Improving a minibinder against an amino acid transporter's binding protein, one design at a time

The target is an amino acid ABC transporter substrate-binding protein from Bacillales, a type of protein that captures amino acids for import into the cell.

Target sequence: MKQHLSKSYRLLLTLTIFAVFLTACGTGKTGNSANSDIAKDAQGASTKKVLRVGTSGIYPPFVSKGKDQKLEGYDVDVLNLVGEKLGYEIEWTVAEFSGLFGMMDSGRIDTIANLIAVTDERKEKYDFTDPYAYYSVTLVVKNNRDDIKSMDDLKGKNLGALLGNNMHKYATKWNEEHGNEINIRAYQDVSGTYKEVDMGRIDAFIDSNFVAHSRIKKEGLPLKIFSEKPLYTTENAFPFVKSKENEEFIKQFSKALQELKDSGKLKELSDKWSEIDVTKP

Starting minibinder, 67 residues: MKAYDEKGKFIYDTADNLDSFHPANASGDKFYFYDDDGKFVLYYDFKTFKLYDPDGKELPLSALFKD

A model of the two together, with the target as the first chain:
């Protein structure tokens, strides 16, 4: 006896079934006599569209586990709203970031929600929706430092980075290409890094504008960023393996996203999660 | 390369082109990096802010960002 077959239970299945039971009155199945006609209609009505989304679940404020252990954040809210407009349920899988693209390549997930940057390398292998967010990488400095606005200004100075992330990689590559004159100090985690800037142990810390705004405010430190002149900016979008089916879905997704932009709803989601408007470059 | 803290906790893989924030709960003053064959190839010392090979010879930071 497989209780899994009992998932044909009625009340949780929703409203689409009750009308068929009362009016169509199929025959044959007696116990639930809404028979072959209902099965055909149920197939049509029960073919719920599902978007399978993988995430690391550790990238606040975009995607992270809340107090109830459910995923929350800007990426989550965007997918829920677009999914609602398109008639899709969102099915989440939490996995280490390193495995997410492989899972998508193998068809275990359809896309990834981790503020994925659109790069030329990724575009060779994947198709992307229109961007739903933009983020910039910048230097966090003390309020009284107007002398540090670019990587060139860090020559002979100390730059903090989180060991091994893309911003550390960027700074390391830039430094090698420009004479290795920056003293790069990599940190184990973010704890106390902004205090190191405030204390003058490092002249700047490289971070995203969203994280910097949030942390400067939370830590109450007299630090700033230069929002007008970021080191670089990325477009963030949802990746899909290349296929005709996904190309059509991406068109639908991007149209729904544009409707959310036009109505101001996307900006409302941005404001809920970030003091910086993530919907504009 | 796969990074581990001093207690052997996996931290991340540098080959993943990380866009995201690292977890805050690593232990110790060093991260140890292993290649895909599981060979120990370099470590970073958070007290010196330098990268070293297994014999303790300083490496350029760019050695961290190879496959």
């Amino acid at each position: 006896m497989k209780q899994h077959l009992s998932k044909s239970y009625r009340l949780l299945l929703t409203l689409t079934i009750f009308a068929v039971f009362l009016t169509a009155c199929g025959t044959g199945k007696t116990g639930n006599s809404a028979n072959s006609d209902i099965a055909k209609d149920a197939q049509g009505a029960s073919t719920k569209k599902v978007l399978r989304v993988g995430t690391s679940g550790i990238y606040p404020p975009f995607v992270s586990k809340g107090k109830d252990q459910k995923l929350e954040g800007y990426d989550v809210d965007v997918l829920n709203l677009v999914g609602e407009k398109l008639g899709y349920e969102i099915e989440w899988t939490v996995a280490e970031f390193s495995g997410l693209f492989g899972m998508m390549d193998s068809g275990r997930i359809d896309t990834i929600a981790n503020l994925i940057a659109v790069t030329d390398e990724r575009k060779e292998k994947y198709d992307f929706t229109d961007p739903y967010a933009y983020y910039s990488v910048t230097l966090v400095v003390k309020n009284n430092r107007d002398d540090i606005k670019s990587m060139d200004d860090l020559k002979g100075k100390n730059l903090g980075a989180l060991l091994g992330n893309n911003m550390h990689k960027y700074a390391t590559k830039w430094n090698e290409e420009h004479g290795n004159e920056i003293n790069i100090r990599a940190y184990q985690d973010v704890s106390g890094t902004y205090k190191e800037v405030d204390m003058g142990r490092i002249d700047a810390f490289i971070d995203s504008n969203f994280v910097a705004h949030s942390r400067i405010k939370k830590e109450g430190l007299p630090l700033k960023i230069f929002s007008e002149k970021p080191l670089y900016t990325t477009e963030n979008a949802f990746p899909f393996v290349k296929s005709k089916e996904n190309e059509e879905f991406i068109k639908q997704f991007s149209k729904a996203l544009q409707e959310l932009k036009d109505s101001g709803k996307l900006k409302e989601l941005s404001d809920k999660w970030s003091e910086i408007d993530v919907t504009k470059p | 390369m796969k990074a581990y803290d001093e207690k052997g906790k996996f931290i991340y893989d540098t080959a993943d082109n990380l866009d995201s924030f690292h977890p805050a709960n690593a232990s110790g003053d060093k991260f140890y990096f292993y290649d895909d064959d599981g060979k120990f190839v370099l470590y970073y010392d958070f007290k010196t802010f330098k990268l070293y090979d297994p014999d303790g010879k300083e490496l350029p930071l760019s050695a961290l960002f190879k496959d």

Every structure here is a computer model, and every verdict on binding is judged from the modelled interface; nothing was measured.

The site on the target mixes several surfaces. Target strand residues I184, R185, A186 and Y187 lie beside the loop residues L163 and G164, and the chain continues into the more polar loop Q188, D189, V190. A target helix offers H168, K169, T172 and E176. Further along are F97, S98, R122, Y135 and N166. The starting binder covers the L163 and A186 area with F31, F33, Y44 and F46, sets its C-terminal helix near the target's helix, and runs a long loop, residues 16 to 28, past the polar parts. Each design below is compared with the current lead, which at first is this starting binder.

The first design combines the substitutions N17V and P60K. Binder N17, in the long loop, hydrogen-bonds through its backbone to target N166, while P60 has no steady contact. The predicted affinity class for the pair is severely compromised, and the starting binder remains the lead. The model cannot place this binder confidently, so its contacts explain nothing. Valine also has a backbone, so losing the asparagine side chain does not by itself account for the result.

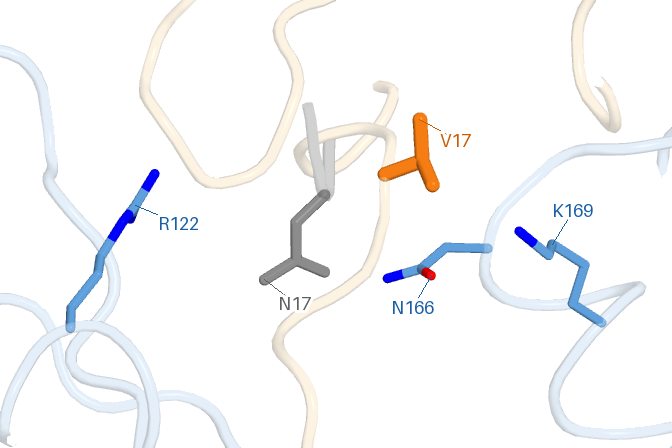
Binder N17V near target R122, N166 and K169, with the old side chain gray, the new one orange and the target's residues blue. Dashes in these pictures mark polar contacts in a single prediction; some don't hold up in repeat predictions, and the text doesn't count them.

The next design carries Y12F alone. Binder Y12 sits on a strand, where its side chain hydrogen-bonds to the backbone of target L163 and its ring rests against G164. Versus the current lead, Y12F is predicted to bind far worse, and it is set aside. Again no reliable placement emerges. Phenylalanine lacks the hydroxyl, so a lost hydrogen bond is a plausible cause, though the model cannot show it.

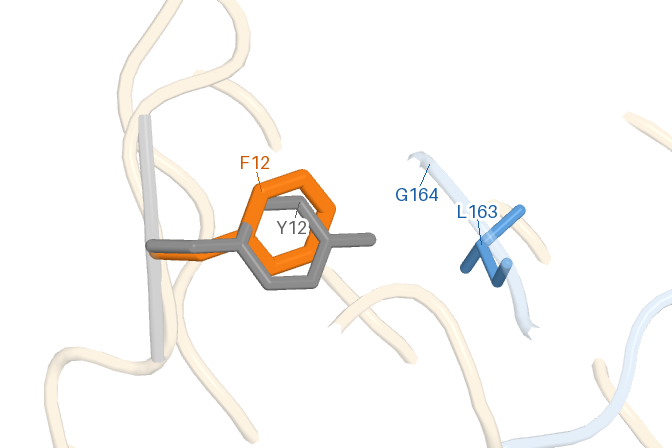
Binder Y12F, laid onto the earlier design's pose, near target L163 and G164.

Now two phenylalanines become tyrosines, F10Y and F49Y. Binder F10 lies in a loop without a steady contact; F49, on a strand, lies against target R185 and Y187. For the binder carrying both, the association with the target is predicted to be on par with the lead, which stays unchanged. Y49 keeps both neighbors, and Y10 only grazes E96 and S98. The likely reason is that the rings are retained while the added hydroxyls find no hydrogen bond.

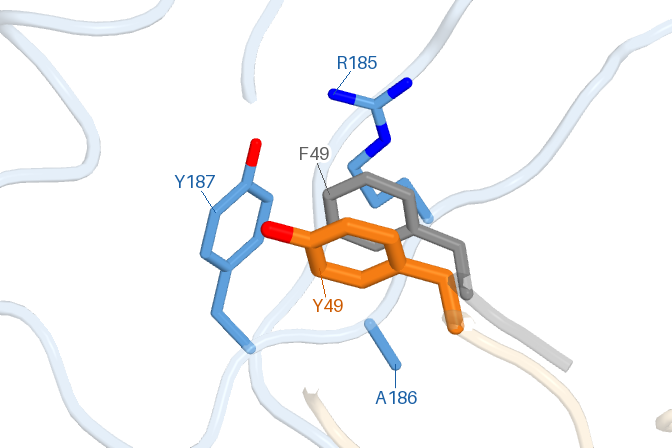
Binder F49Y beside target R185, A186 and Y187.

D16E and A24K come next. Binder D16, in the loop, touches target F97; A24 touches nothing steadily. The predicted affinity class is essentially unaltered, so the lead is kept. E16 reaches both F97 and S98, and its side chain hydrogen-bonds to the backbone of S98, while K24 finds no partner. The negative charge is conserved at 16, which probably explains why so little changes.

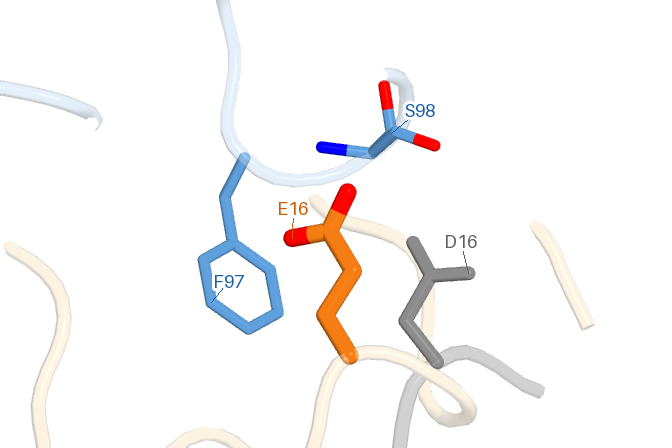
Binder D16E beside target F97 and S98.

Position 12 returns with Y12W, which swaps one aromatic residue for a larger one. Versus the current lead, Y12W is predicted to bind worse, and it is not carried forward. W12 still covers target L163 and G164, but the hydrogen bond to the L163 backbone is gone, and binder F49 loses its contact with Y187. The lost hydrogen bond may contribute; the extra ring surface does not make up for it.

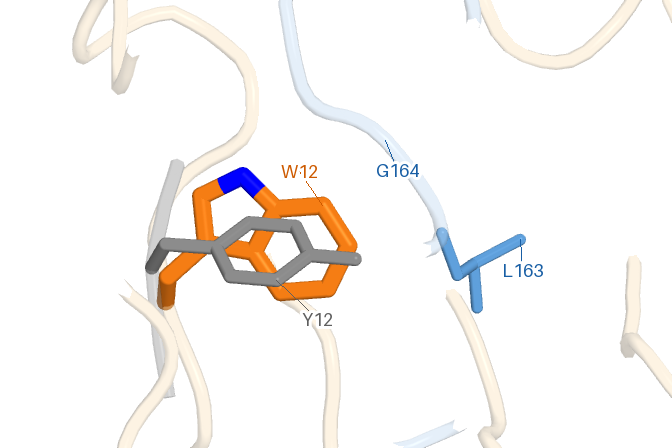
Binder Y12W beside target L163 and G164.

F10Y and D16E are then tried together. As before, F10 starts without a steady contact and D16 starts against target F97. For the binder carrying this pair, the association is predicted to be about as favorable as the lead's, and the lead does not change. Y10 and E16 both settle against S98, but E16 no longer touches F97. One contact seems to be exchanged for another of similar worth.

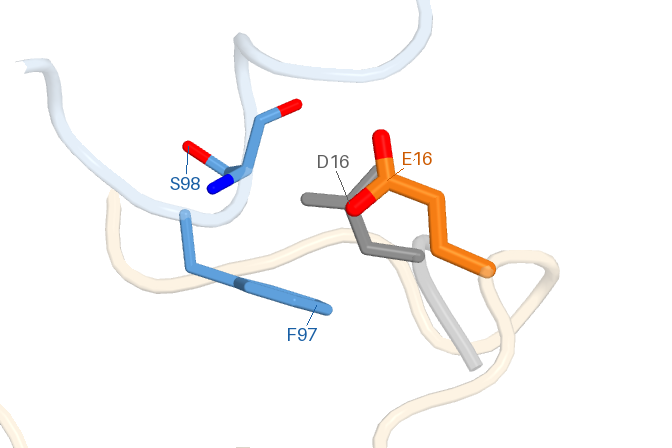
Binder D16E, in the design that also carries F10Y, near target F97 and S98.

The following design pairs H22E with A24R, both in the long loop. Binder H22 touches target L162, and A24 makes no steady contact. The predicted affinity class is improved, and this design becomes the new lead. The E22 side chain hydrogen-bonds to the backbone of V190; R24 lies along L162 and hydrogen-bonds through its side chain to the backbone of L163. Y12 gives up its own hydrogen bond there. The new polar contacts plausibly help, but the two substitutions cannot be credited separately.

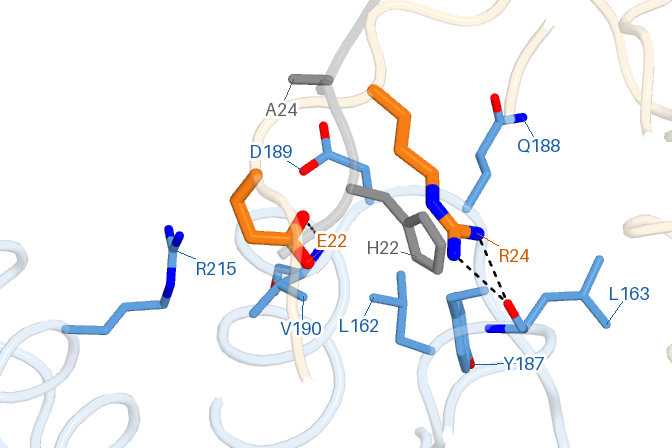
Binder H22E and A24R, with the old binder laid onto the new pose, near target residues including L162, L163, D189 and V190.

On this lead, S20G removes a small side chain that only brushes target Y59. Versus the current lead, S20G is predicted to bind equally well, and the lead is retained. G20 brushes Y59 just as lightly. Y12 regains its hydrogen bond to the L163 backbone but loses touch with G164. Serine's side chain probably had little contact to lose.

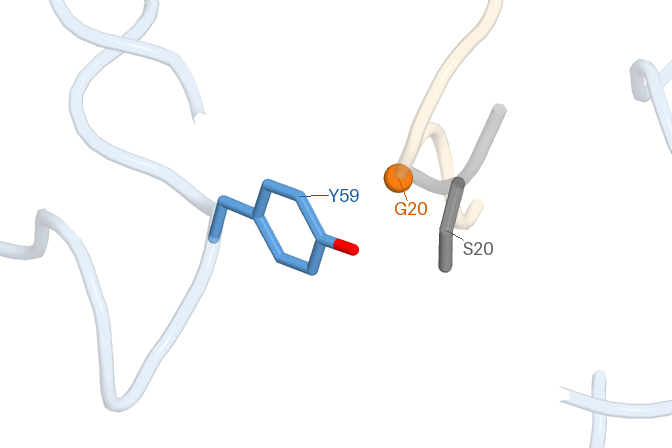
Binder S20G, with the old binder laid onto the new pose, near target Y59.

D19G and G28R follow. Binder D19 hydrogen-bonds to target Y135 and N166, and G28 hydrogen-bonds through its backbone to Q188. For the binder carrying both, the association is predicted to be strongly disfavored relative to the lead, which stands. G19 has only faint contacts with Y59, N165 and M167. R28 does form a salt bridge with D189, yet that does not rescue the design. Losing the acidic side chain at 19 is the likelier cause, though the pair was not separated.

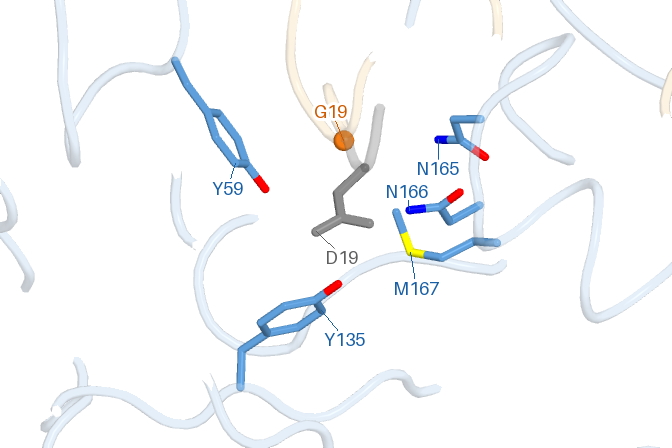
Binder D19G near target Y59, Y135, N165, N166 and M167.

F21N changes a loop phenylalanine that has only slight contact with target L162. The predicted affinity class is improved, and F21N is carried forward in the new lead. N21 lies against L162 and V190 and hydrogen-bonds to N165 and D207. Nearby, D19 gains a backbone hydrogen bond to Y135, while N17 loses a hydrogen bond to N166. A polar amide probably suits these polar neighbors better than a ring, and here a single substitution accounts for the gain.

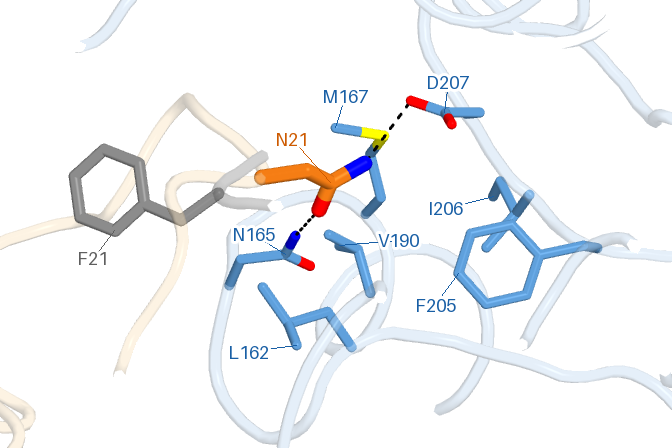
Binder F21N among target residues including L162, N165, V190 and D207.

F46I and L61V both trim nonpolar side chains. Binder F46 spans target L163, A186, Y187 and Q188; L61, on the C-terminal helix, touches I184. Versus the current lead, the pair is predicted to bind far worse, and the lead holds. I46 keeps only Q188, V61 has weak contact with H168 and T172, and F33 loses L163. The reduced nonpolar coverage likely matters, but the shares of the two changes are unknown.

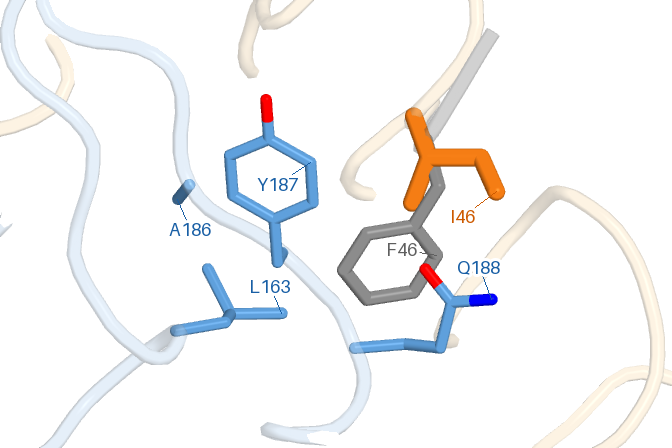
Binder F46I near target L163, A186, Y187 and Q188.

Y12R puts a positive charge where tyrosine now touches only target G164. For the binder carrying Y12R, the association is predicted to be heavily disfavored relative to the lead, so tyrosine stays. R12 still touches G164, but elsewhere D19 loses its salt bridge with R122 and L64 loses L163. A charged side chain probably fits poorly beside this largely nonpolar patch.

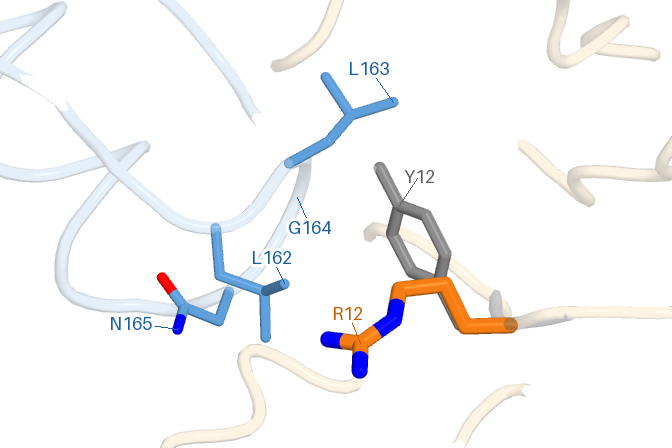
Binder Y12R, with the old binder laid onto the new pose, near target L162, L163, G164 and N165.

Y44L and L64I are combined next. Binder Y44 touches target L163 and A186, and its side chain hydrogen-bonds to the backbone of A186; L64 touches L163. The predicted affinity class is severely compromised, and the lead is unchanged. L44 keeps L163 but loses A186 and the hydrogen bond, I64 keeps L163, and F33 loses it. The contacts point toward position 44, without proving it.

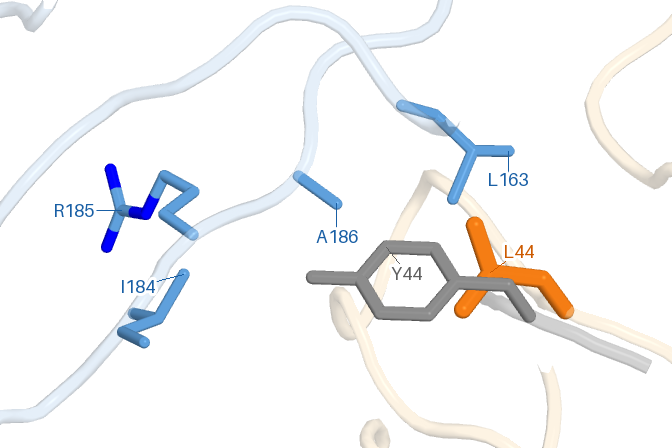
Binder Y44L near target L163, I184, R185 and A186.

Y12F now returns, joined by L61H. In the lead, Y12 touches target G164 without a hydrogen bond to L163, and L61 touches I184. Versus the current lead, this pair is predicted to bind better, and it becomes the new lead. F12 keeps G164; H61 keeps I184, adds T172 and H168, and hydrogen-bonds to H168. The polar ring at 61 may supply the gain, while the hydroxyl at 12 had no bond left to lose. That remains an inference, since the two arrive together.

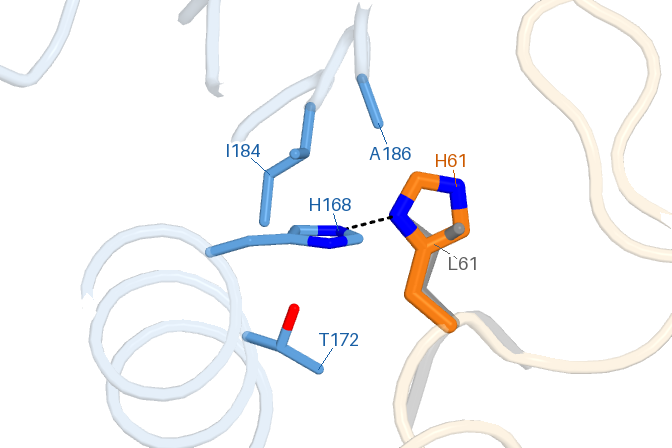
Binder L61H, with the old binder laid onto the new pose, near target H168, T172, I184 and A186.

F12L and D29E modify this lead. Binder F12 touches target G164, and D29 has slight contact with Q188. For the binder carrying both, the association is predicted to be on par with the lead, which is kept. L12 still touches G164, while E29 has no steady contact. A nonpolar side chain appears to suffice at 12 in this setting, aromatic or not.

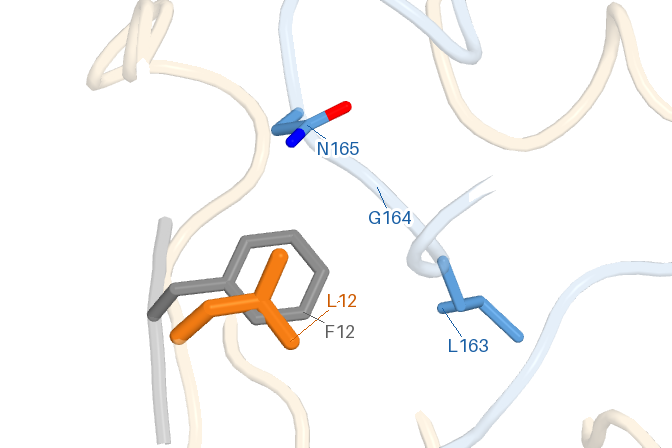
Binder F12L near target L163, G164 and N165.

G8I and S62T follow. Binder G8 has no steady contact; S62, on the C-terminal helix, hydrogen-bonds through its side chain to target E176. The predicted affinity class is severely compromised, and neither change is adopted. The binder is not placed confidently, so the cause stays open. Threonine also carries a hydroxyl, so the lost contact is not explained by chemistry alone.

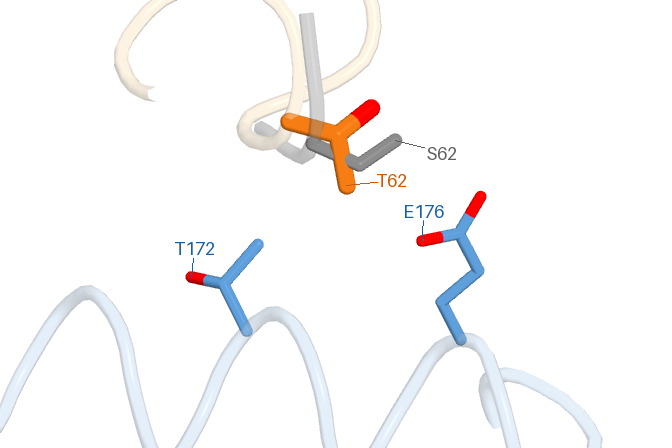
Binder S62T near target T172 and E176.

A26N and F65R are tried together. Binder A26 touches target Q188, while F65, on the helix, covers G164, H168, K169 and T172. Versus the current lead, the pair is predicted to bind far worse, and the lead remains. N26 keeps Q188. R65 makes a salt bridge with E176 and touches K173, but abandons all four of F65's contacts. Lost aromatic coverage, with a positive charge placed near lysines, is the probable reason.

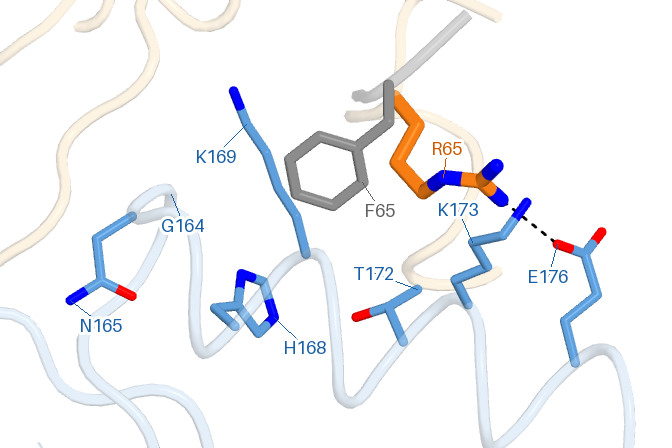
Binder F65R near target residues including H168, K169, K173 and E176.

The overall best is therefore the lead that carries Y12F, F21N, H22E, A24R and L61H. It is predicted to bind far better than the starting binder, with a confidently modelled interface, though whether it binds in reality is unknown.

Final design: MKAYDEKGKFIFDTADNLDSNEPRNASGDKFYFYDDDGKFVLYYDFKTFKLYDPDGKELPHSALFKD

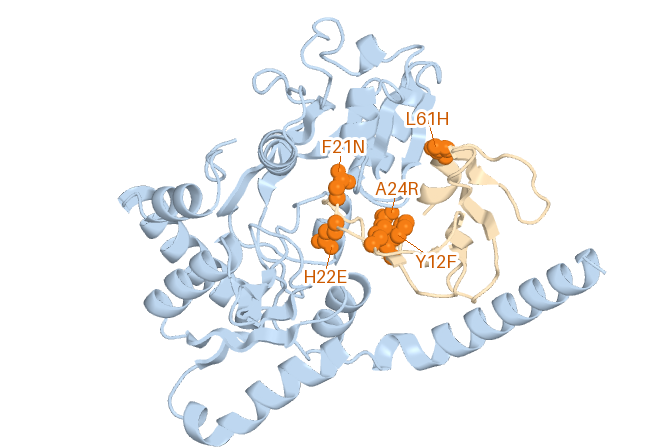
The whole final complex, with the target pale blue, the binder pale orange and the side chains that differ from the start shown as orange spheres.

What does this target want from a binder? Around target L163, A186 and Y187, the predictions favor broad nonpolar and aromatic side chains: F31, F33, F46 and F49, with Y44 adding a hydrogen bond to the A186 backbone. Trimming 46 or 44 coincides with large predicted losses, although each was changed alongside another residue. Tyrosine is tolerated at 49.

Position 12 depends on its surroundings. Phenylalanine fares badly in the starting binder but is accepted later alongside L61H, and leucine then does as well. Arginine is strongly disfavored, so a nonpolar side chain is the safer choice.

In the long loop, the predictions favor polar side chains that meet polar partners. N21 has the clearest support, because it was tested alone. R24 reaches L162 and the backbones of L163 and Q188; E22 arrived with it, but has no steady contact in the final model, so its share is uncertain. An acid at 19 looks valuable, since in the final model D19 bonds with R122, Y135 and N166. At 16, aspartate and glutamate appear interchangeable.

On the helix, F65 covers G164, H168, K169 and T172, H61 pairs with H168, and S62 bonds with E176. The predictions favor keeping a large aromatic at 65 and avoiding a positive charge there. They also advise caution at 17 and 62, where changes made in pairs fared badly for reasons the models do not reveal.